# Replacements in an antibody Fv against a bacterial barstar (barnase inhibitor) domain-containing protein

Target sequence: MKDFYVGFEGEPEIRFVVNGVGVPEQVLRIWDGYFDAIVERIELESGQWTGLALPYHLHEGWYDGAPWKVPDLVHVLGQWRRIRTAGLSPQCLEVHAAVLELLNTAVECNAEVWISEE

Starting Fv, with heavy (HC) and light (LC) chains each numbered sequentially: VH: EVQLVESGGGLVQPGGSLRLSCVASGLTSDYFPMSWVRQAPGKGLEWVSAIRGFGGYAYYSDSVKGRFTISRDSSMNTLYLQMDSLRVEDTAVYFCARGGYLEHEDVVSSSSTFAYWGQGTLVTVSS VL: QSVVTQPPSVSAAPGQKVTISCSGGSFNLDVDPVSWYQQLPGTAPKLLIYDNGYRPSGIPDRFSGSKSGTSATLDITGLQTGDEADYYCGTKKGLSGIYVFGGGTKLTVL

Here is the predicted structure of the unmutated complex.
Amino acid sequence: MKDFYVGFEGEPEIRFVVNGVGVPEQVLRIWDGYFDAIVERIELESGQWTGLALPYHLHEGWYDGAPWKVPDLVHVLGQWRRIRTAGLSPQCLEVHAAVLELLNTAVECNAEVWISEE
Amino acid sequence: EVQLVESGGGLVQPGGSLRLSCVASGLTSDYFPMSWVRQAPGKGLEWVSAIRGFGGYAYYSDSVKGRFTISRDSSMNTLYLQMDSLRVEDTAVYFCARGGYLEHEDVVSSSSTFAYWGQGTLVTVSS
Amino acid sequence: QSVVTQPPSVSAAPGQKVTISCSGGSFNLDVDPVSWYQQLPGTAPKLLIYDNGYRPSGIPDRFSGSKSGTSATLDITGLQTGDEADYYCGTKKGLSGIYVFGGGTKLTVL
Repeated sequence: MKDFYVGFEGEPEIRFVVNGVGVPEQVLRIWDGYFDAIVERIELESGQWTGLALPYHLHEGWYDGAPWKVPDLVHVLGQWRRIRTAGLSPQCLEVHAAVLELLNTAVECNAEVWISEE
Repeated sequence: EVQLVESGGGLVQPGGSLRLSCVASGLTSDYFPMSWVRQAPGKGLEWVSAIRGFGGYAYYSDSVKGRFTISRDSSMNTLYLQMDSLRVEDTAVYFCARGGYLEHEDVVSSSSTFAYWGQGTLVTVSS
Repeated sequence: QSVVTQPPSVSAAPGQKVTISCSGGSFNLDVDPVSWYQQLPGTAPKLLIYDNGYRPSGIPDRFSGSKSGTSATLDITGLQTGDEADYYCGTKKGLSGIYVFGGGTKLTVL
């Protein structure tokens, strides 16, 4: 599994962790700059922030000093899939793809996803 | 440009075995799953199997489970389908397919969407 | 065996509109995005619509997809003779890694 934090030591790190019975533990380490560039592209749904966008824009959830469990994982998967990727750097595209496949795996295996800032 | 090229099709007797290959080139990421989809002569599309690039999980349709084995060699960008205990109803053109970022698109085709297809390889199971 | 239903055929004259349905009572279309594929005679399938309604570059806007409840539709307007093909919808079966295609719809342009 590729590490998207190498070379950014001392800067904030975002982690996605997959947990579930019979699922290989998967951890994805992401420099916050890559994460921000992607998540800022999530659009309002019916005039509201939803899924990952809500805690992101309110500066809550994984920003509160503890791992945050992704609610409604299926909705978050769809949200992530629909992020507009034009103009993202090659590194951000790889991060987008890795998170997308992590979310797909978690949904298919009925596992949980937790996000933390380190 | 992403390209998928299948090979290994041919004529085989019922109960026999055959191994299909699909070589991928132009990939921007190897996280996306790769799939086999078949089409019997004059029939519709039937999804056969997929293997995830992330985590290595393999999935099979009920029609082939226990007889077919999908595998992937990421170092060679090659997908395989080992087909054992072949039956006449396995006769079909076998396509390799996958999702991924579409050229010039600002929304990714999901991993559950076949953005890229090979030309297919014909498998005939006949006595 | 397909658990997703499509009409076996549709037809219309050049310039007209057709609608091809894709339905399966067990699908949640908010969870299971629907894609549409075009297969011209003697060729491999080609992605036409993904994630219910997005169009890849190079697909004209006279092709459109939409969803409602357990049903999805492909609309083709301004029909051309080159649109004569087989059309398949596809989606995941539930939340599994299992995929399923509809039975296919033959479009004839009269």

All structures and outcomes here were computed rather than measured, so even plausible effects on binding remain predictions.

## Trial 1: LC serine 96 to lysine

LC Ser96, in CDR-L3, only grazed target Glu108. With lysine there, the design ranked far worse than the start, which remained the current lead. No reliable binding pose emerged. A positive charge near a glutamate might have seemed attractive, but the long side chain may not have fitted.

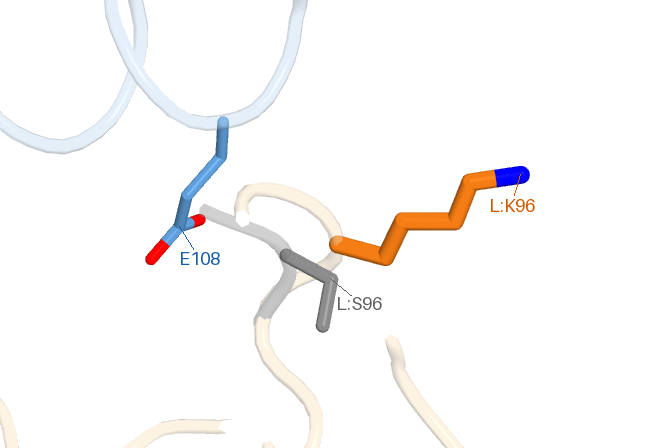
LC serine 96 to lysine near target Glu108, overlaid on the earlier pose, with the old side chain gray, the new one orange and target residues blue. Each close-up shows one of several predicted models, with close polar atoms joined by dashes; the text counts only contacts that most of the models share.

## Trial 2: HC arginine 52 to isoleucine and phenylalanine 54 to glycine

In CDR-H2, HC Arg52 formed salt bridges with target Glu101 and Glu108, while HC Phe54 rested against target Met1, Gln26, Glu101 and Leu102. The double replacement ranked far lower and could not be placed confidently on the target. Losing the charge pairing, the aromatic packing or both probably explained this.

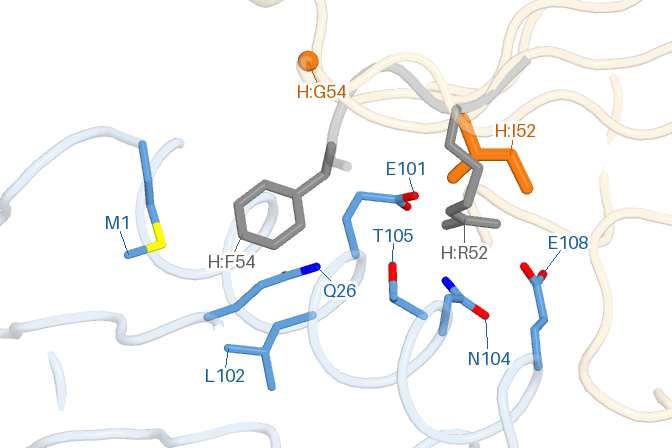
HC arginine 52 to isoleucine and phenylalanine 54 to glycine, overlaid on the earlier pose, with target Met1, Gln26, Glu101, Leu102 and Glu108.

## Trial 3: LC aspartate 32 to phenylalanine and leucine 95 to methionine

LC Asp32, in CDR-L1, had no consistent target contact, whereas LC Leu95, in CDR-L3, lay against target Val74 and Val107. The variant ranked far worse, and its pose was uncertain. Flexible methionine may have fitted the valines less well, or phenylalanine may have disturbed its loop.

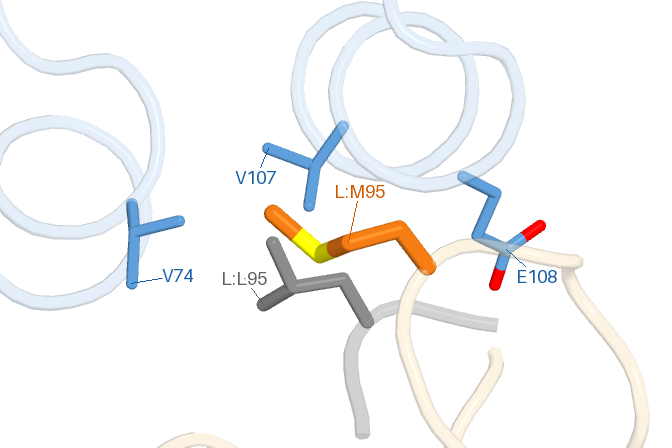
LC leucine 95 to methionine, with target Val74, Val107 and Glu108.

## Trial 4: HC glycine 100 to alanine and valine 108 to proline

Within CDR-H3, HC Gly100 made no lasting target contact and HC Val108 leaned on target His96. The design ranked about the same, so neither replacement was kept.

HC Ala100 found no partner, while HC Pro108 touched target Thr85 and His96. HC Tyr57 gained packing with target Val23, and HC Glu103 a hydrogen bond to target Thr85. However, HC Phe32 left target Ala97, HC Phe54 left target Gln26, and HC Tyr101 lost its hydrogen bond to the target Leu93 backbone. Gains and losses plausibly cancelled.

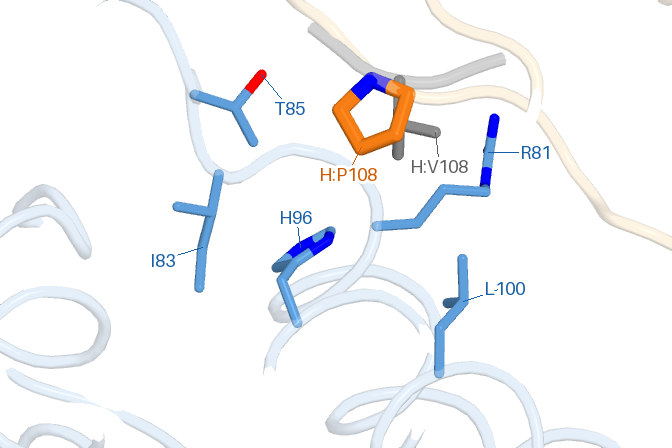
HC valine 108 to proline, with target Arg81, Ile83, Thr85, His96 and Leu100.

## Trial 5: HC arginine 52 to valine and LC leucine 95 to methionine

HC Arg52 paired with target Glu101 and Glu108, and LC Leu95 covered target Val74 and Val107. Replacing both gave a far lower rank and no dependable pose. Valine's inability to form salt bridges was a likely cause, although methionine could have contributed.

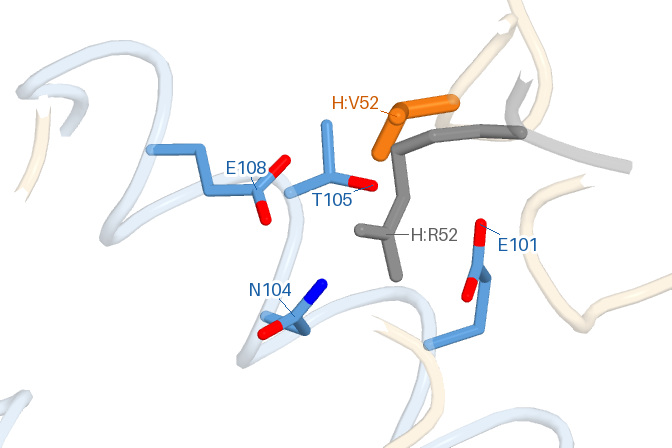
HC arginine 52 to valine, with target Glu101, Asn104, Thr105 and Glu108.

## Trial 6: HC threonine 28 to tyrosine

HC Thr28, in CDR-H1, brushed Glu94 on a target helix. The tyrosine variant ranked far worse than the current lead and had no convincing placement. So light an original contact did not explain so large a drop.

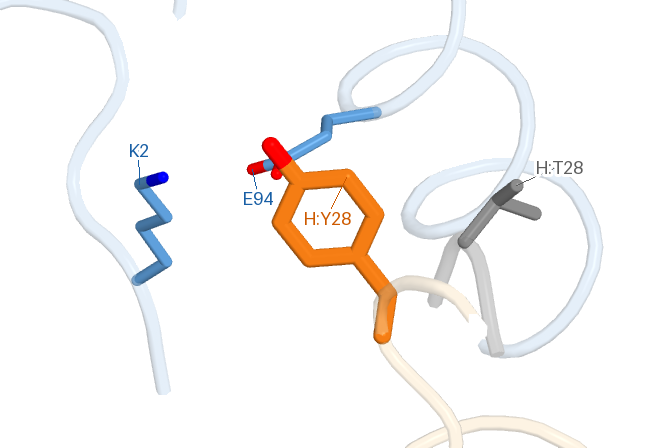
HC threonine 28 to tyrosine, overlaid on the earlier pose, with target Lys2 and Glu94.

## Trial 7: LC glycine 97 to asparagine

LC Gly97, in CDR-L3, lay just within reach of target Glu108. Asparagine ranked far lower, leaving the complex poorly defined. Glycine permits tight turns and takes little room, and the loop may have needed either property.

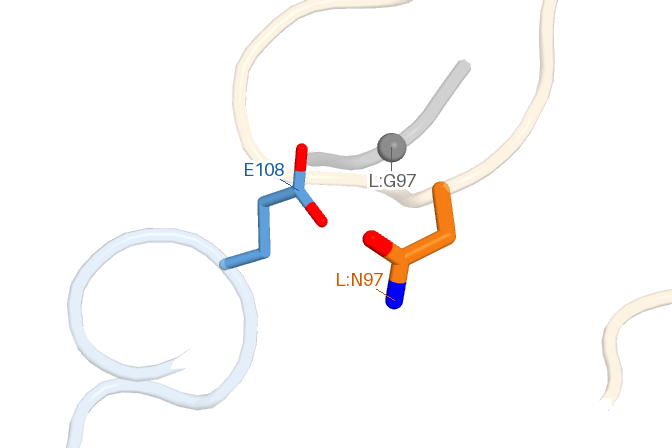
LC glycine 97 to asparagine, with target Glu108.

## Trial 8: HC threonine 28 to tryptophan

HC Thr28, with its marginal contact to target Glu94, was next replaced by tryptophan. This design ranked far worse, with no trustworthy pose. Together with the tyrosine result, it suggested that this part of CDR-H1 tolerated large aromatic rings poorly.

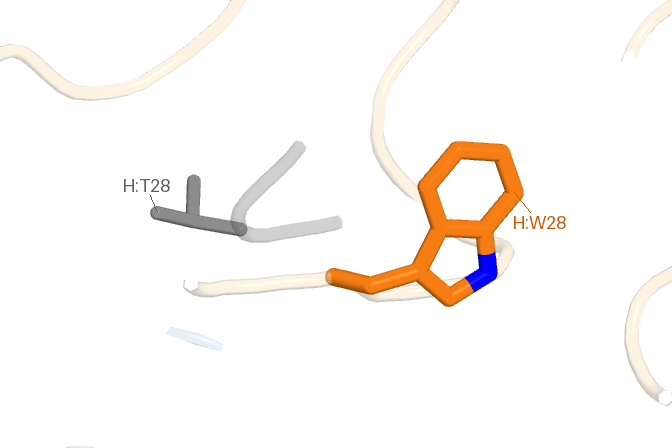
HC threonine 28 to tryptophan, with no target residue close enough to be drawn.

## Trial 9: HC arginine 52 to isoleucine

Here HC Arg52, the partner of target Glu101 and Glu108, was replaced alone. The design ranked far lower and lacked a reliable pose. Isoleucine was therefore enough to cause a large drop without the glycine of trial 2, probably because a short hydrophobic side chain could not pair with the glutamates.

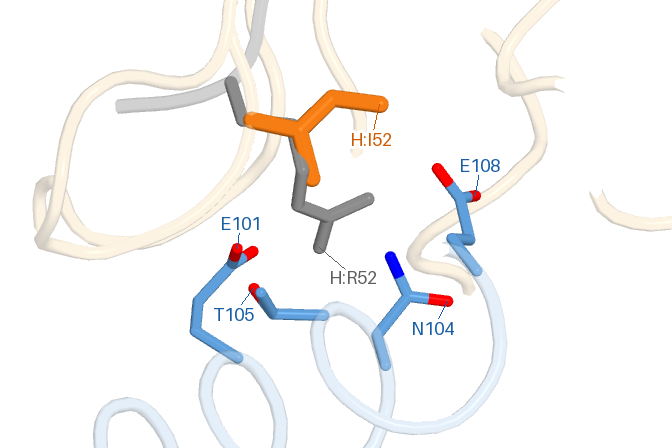
HC arginine 52 to isoleucine, with target Glu101, Asn104, Thr105 and Glu108.

## Trial 10: HC phenylalanine 32 to methionine and LC lysine 92 to asparagine

HC Phe32, in CDR-H1, sat against target Ala97, and LC Lys92, in CDR-L3, formed a salt bridge with target Glu108. The variant ranked roughly level with the current lead and was not carried forward.

HC Met32 kept the packing, but LC Asn92 had no stable contact. HC Tyr101 lost its hydrogen bonds to target His96 and the backbones of target Leu93 and Ala97. In possible compensation, HC Tyr57 reached target Val23, and target Glu101 gained packing from HC Pro33 and a hydrogen bond from the HC Gly53 backbone. The lysine's salt bridge thus seemed dispensable in this combination.

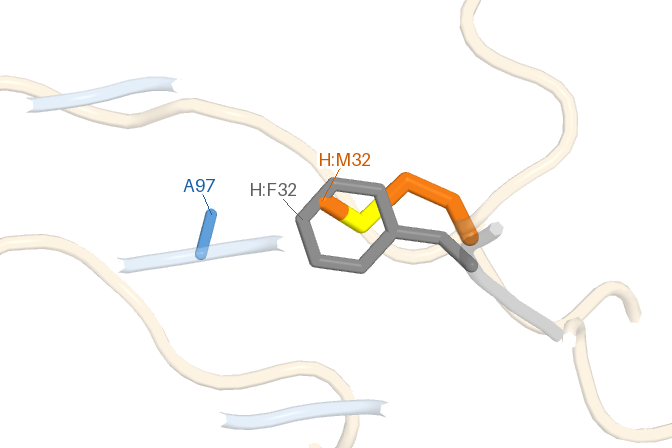
HC phenylalanine 32 to methionine beside target Ala97, with the old binder overlaid on the new pose.

## Trial 11: HC proline 33 to isoleucine and LC valine 31 to threonine

HC Pro33, in CDR-H1, only skimmed target Glu101, while LC Val31, in CDR-L1, packed against target Val74. The design ranked far better and became the current lead, carrying both replacements forward.

The HC Ile33 backbone now formed a hydrogen bond to target Glu101. LC Thr31 scarcely touched target Val74, and LC Asp51 lost its salt bridge to target Arg81. Proline lacks a backbone NH, so supplying that donor beside a glutamate was a plausible source of the gain, although neither replacement was tested alone.

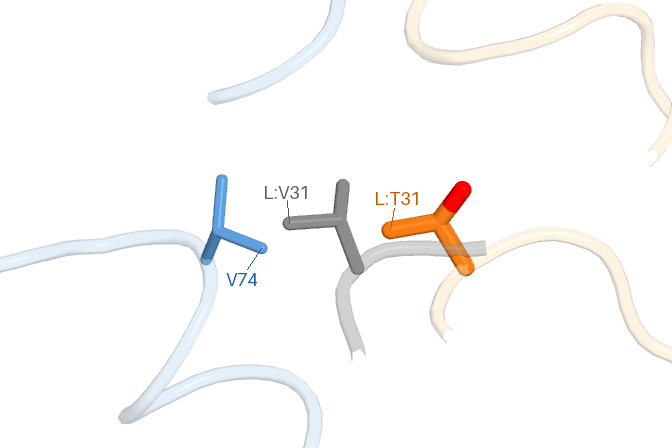
LC valine 31 to threonine, with target Val74.

## Trial 12: HC aspartate 30 to lysine and glycine 53 to arginine

HC Asp30, in CDR-H1, lightly touched target Lys2, and HC Gly53, in CDR-H2, had no persistent partner. The pair of replacements ranked far worse than the current lead, with the pose unresolved. Added positive charge may have repelled target Lys2, or arginine may have crowded the space left by glycine.

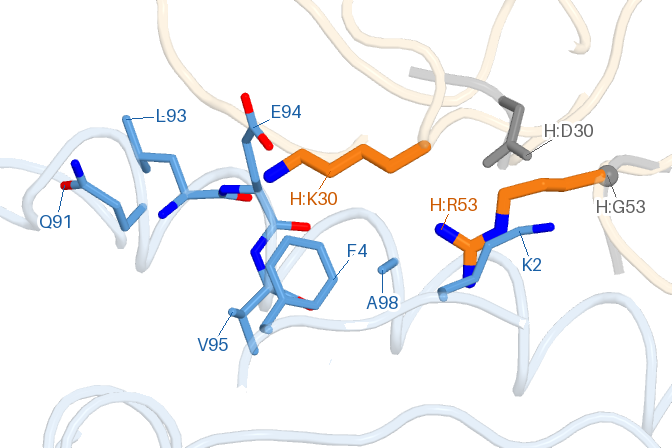
HC aspartate 30 to lysine and glycine 53 to arginine, overlaid on the earlier pose, with target residues including Lys2, Phe4, Glu94 and Ala98.

## Trial 13: HC aspartate 106 to glutamate

In the current lead, HC Asp106 of CDR-H3 formed a salt bridge with Arg84 in a target loop. Glutamate ranked higher, and this variant became the current lead.

HC Glu106 gave up the salt bridge and only grazed target Ala86, while LC Pro33 gained packing against target Arg81. The longer side chain may have let the loops settle differently, but the contacts did not clearly explain the improvement.

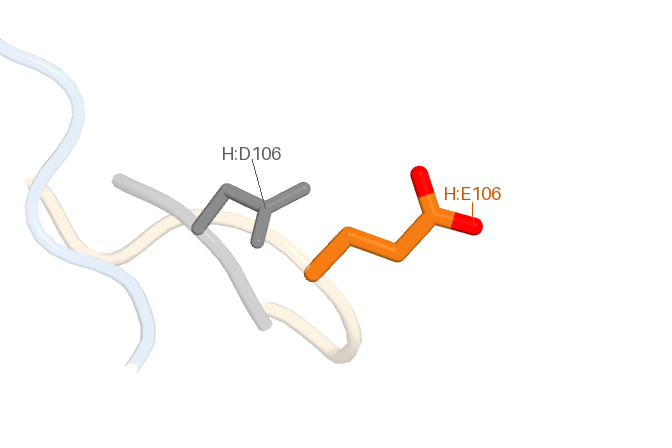
HC aspartate 106 to glutamate, with the old binder overlaid on the new pose and no target residue near enough to be drawn.

## Trial 14: HC aspartate 30 to asparagine and tyrosine 101 to phenylalanine

HC Asp30 now formed a hydrogen bond to the target Met1 backbone, and HC Tyr101, in CDR-H3, rested on target Leu93. With both replaced, the design ranked worse and was set aside.

HC Asn30 instead packed against target Lys2 and hydrogen-bonded to it. HC Phe101 held no consistent contact, and HC Tyr31 lost its packing with target Phe4. The new contact apparently did not offset these losses, though the effects of the two replacements could not be separated.

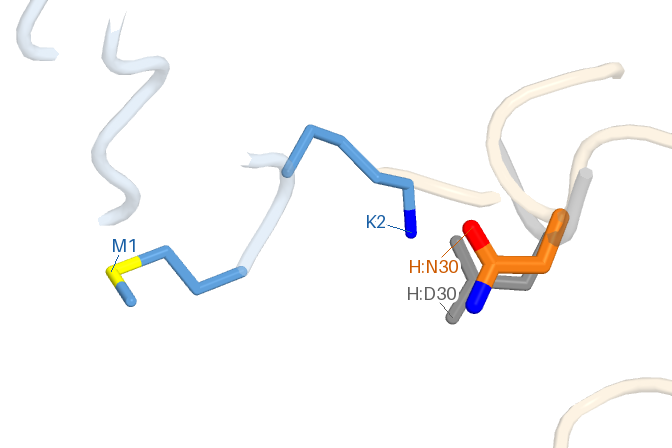
HC aspartate 30 to asparagine, with target Met1 and Lys2.

## Trial 15: HC arginine 52 to lysine and glycine 56 to alanine

HC Arg52 still bridged target Glu101 and Glu108, while HC Gly56, also in CDR-H2, had no regular target contact. The variant ranked far lower and yielded no credible pose. Lysine kept the charge but may have been unable to span both glutamates as arginine's broad guanidinium group did. Alternatively, alanine may have strained the loop.

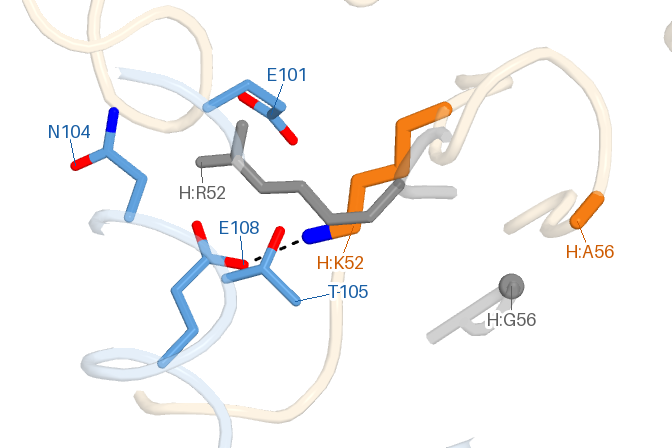
HC arginine 52 to lysine and glycine 56 to alanine, with target Glu101, Asn104, Thr105 and Glu108.

## The final design

The best design came from trial 13 and ranked far better than the start, with a confidently predicted interface. It combined HC proline 33 to isoleucine, LC valine 31 to threonine and HC aspartate 106 to glutamate.

Final sequence: VH: EVQLVESGGGLVQPGGSLRLSCVASGLTSDYFIMSWVRQAPGKGLEWVSAIRGFGGYAYYSDSVKGRFTISRDSSMNTLYLQMDSLRVEDTAVYFCARGGYLEHEEVVSSSSTFAYWGQGTLVTVSS VL: QSVVTQPPSVSAAPGQKVTISCSGGSFNLDTDPVSWYQQLPGTAPKLLIYDNGYRPSGIPDRFSGSKSGTSATLDITGLQTGDEADYYCGTKKGLSGIYVFGGGTKLTVL

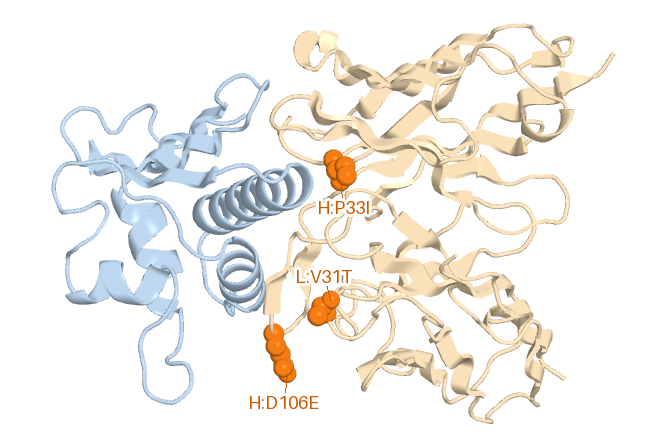
The whole final complex, with the target pale blue, the binder pale orange and side chains differing from the start as orange spheres.

## What the predictions favored

The predictions favored polar partners for the target's helical Glu101 and Glu108. Arginine at HC 52 bridged both, with the HC Ile33 backbone also bonding to the first, and HC Tyr59 and the seemingly less essential LC Lys92 to the second.

Aromatic and hydrophobic side chains surrounded this center. HC Tyr31 and Phe32 covered target Ala97, HC Phe54 met target Leu28 and Leu102, HC Tyr57 met target Thr105 and Cys109, HC Tyr101 met target Leu93, and LC Leu95 met target Val74 and Val107. At the edge, glutamate was preferred to aspartate at HC 106, despite the lost salt bridge.

The predictions disfavored every design lacking HC Arg52, as well as large aromatics at HC 28, lysine at LC 96 and asparagine at LC 97. Paired replacements gave less direct warnings against positive charge near target Lys2 and methionine at LC 95. Small loop residues with little target contact were often best left small.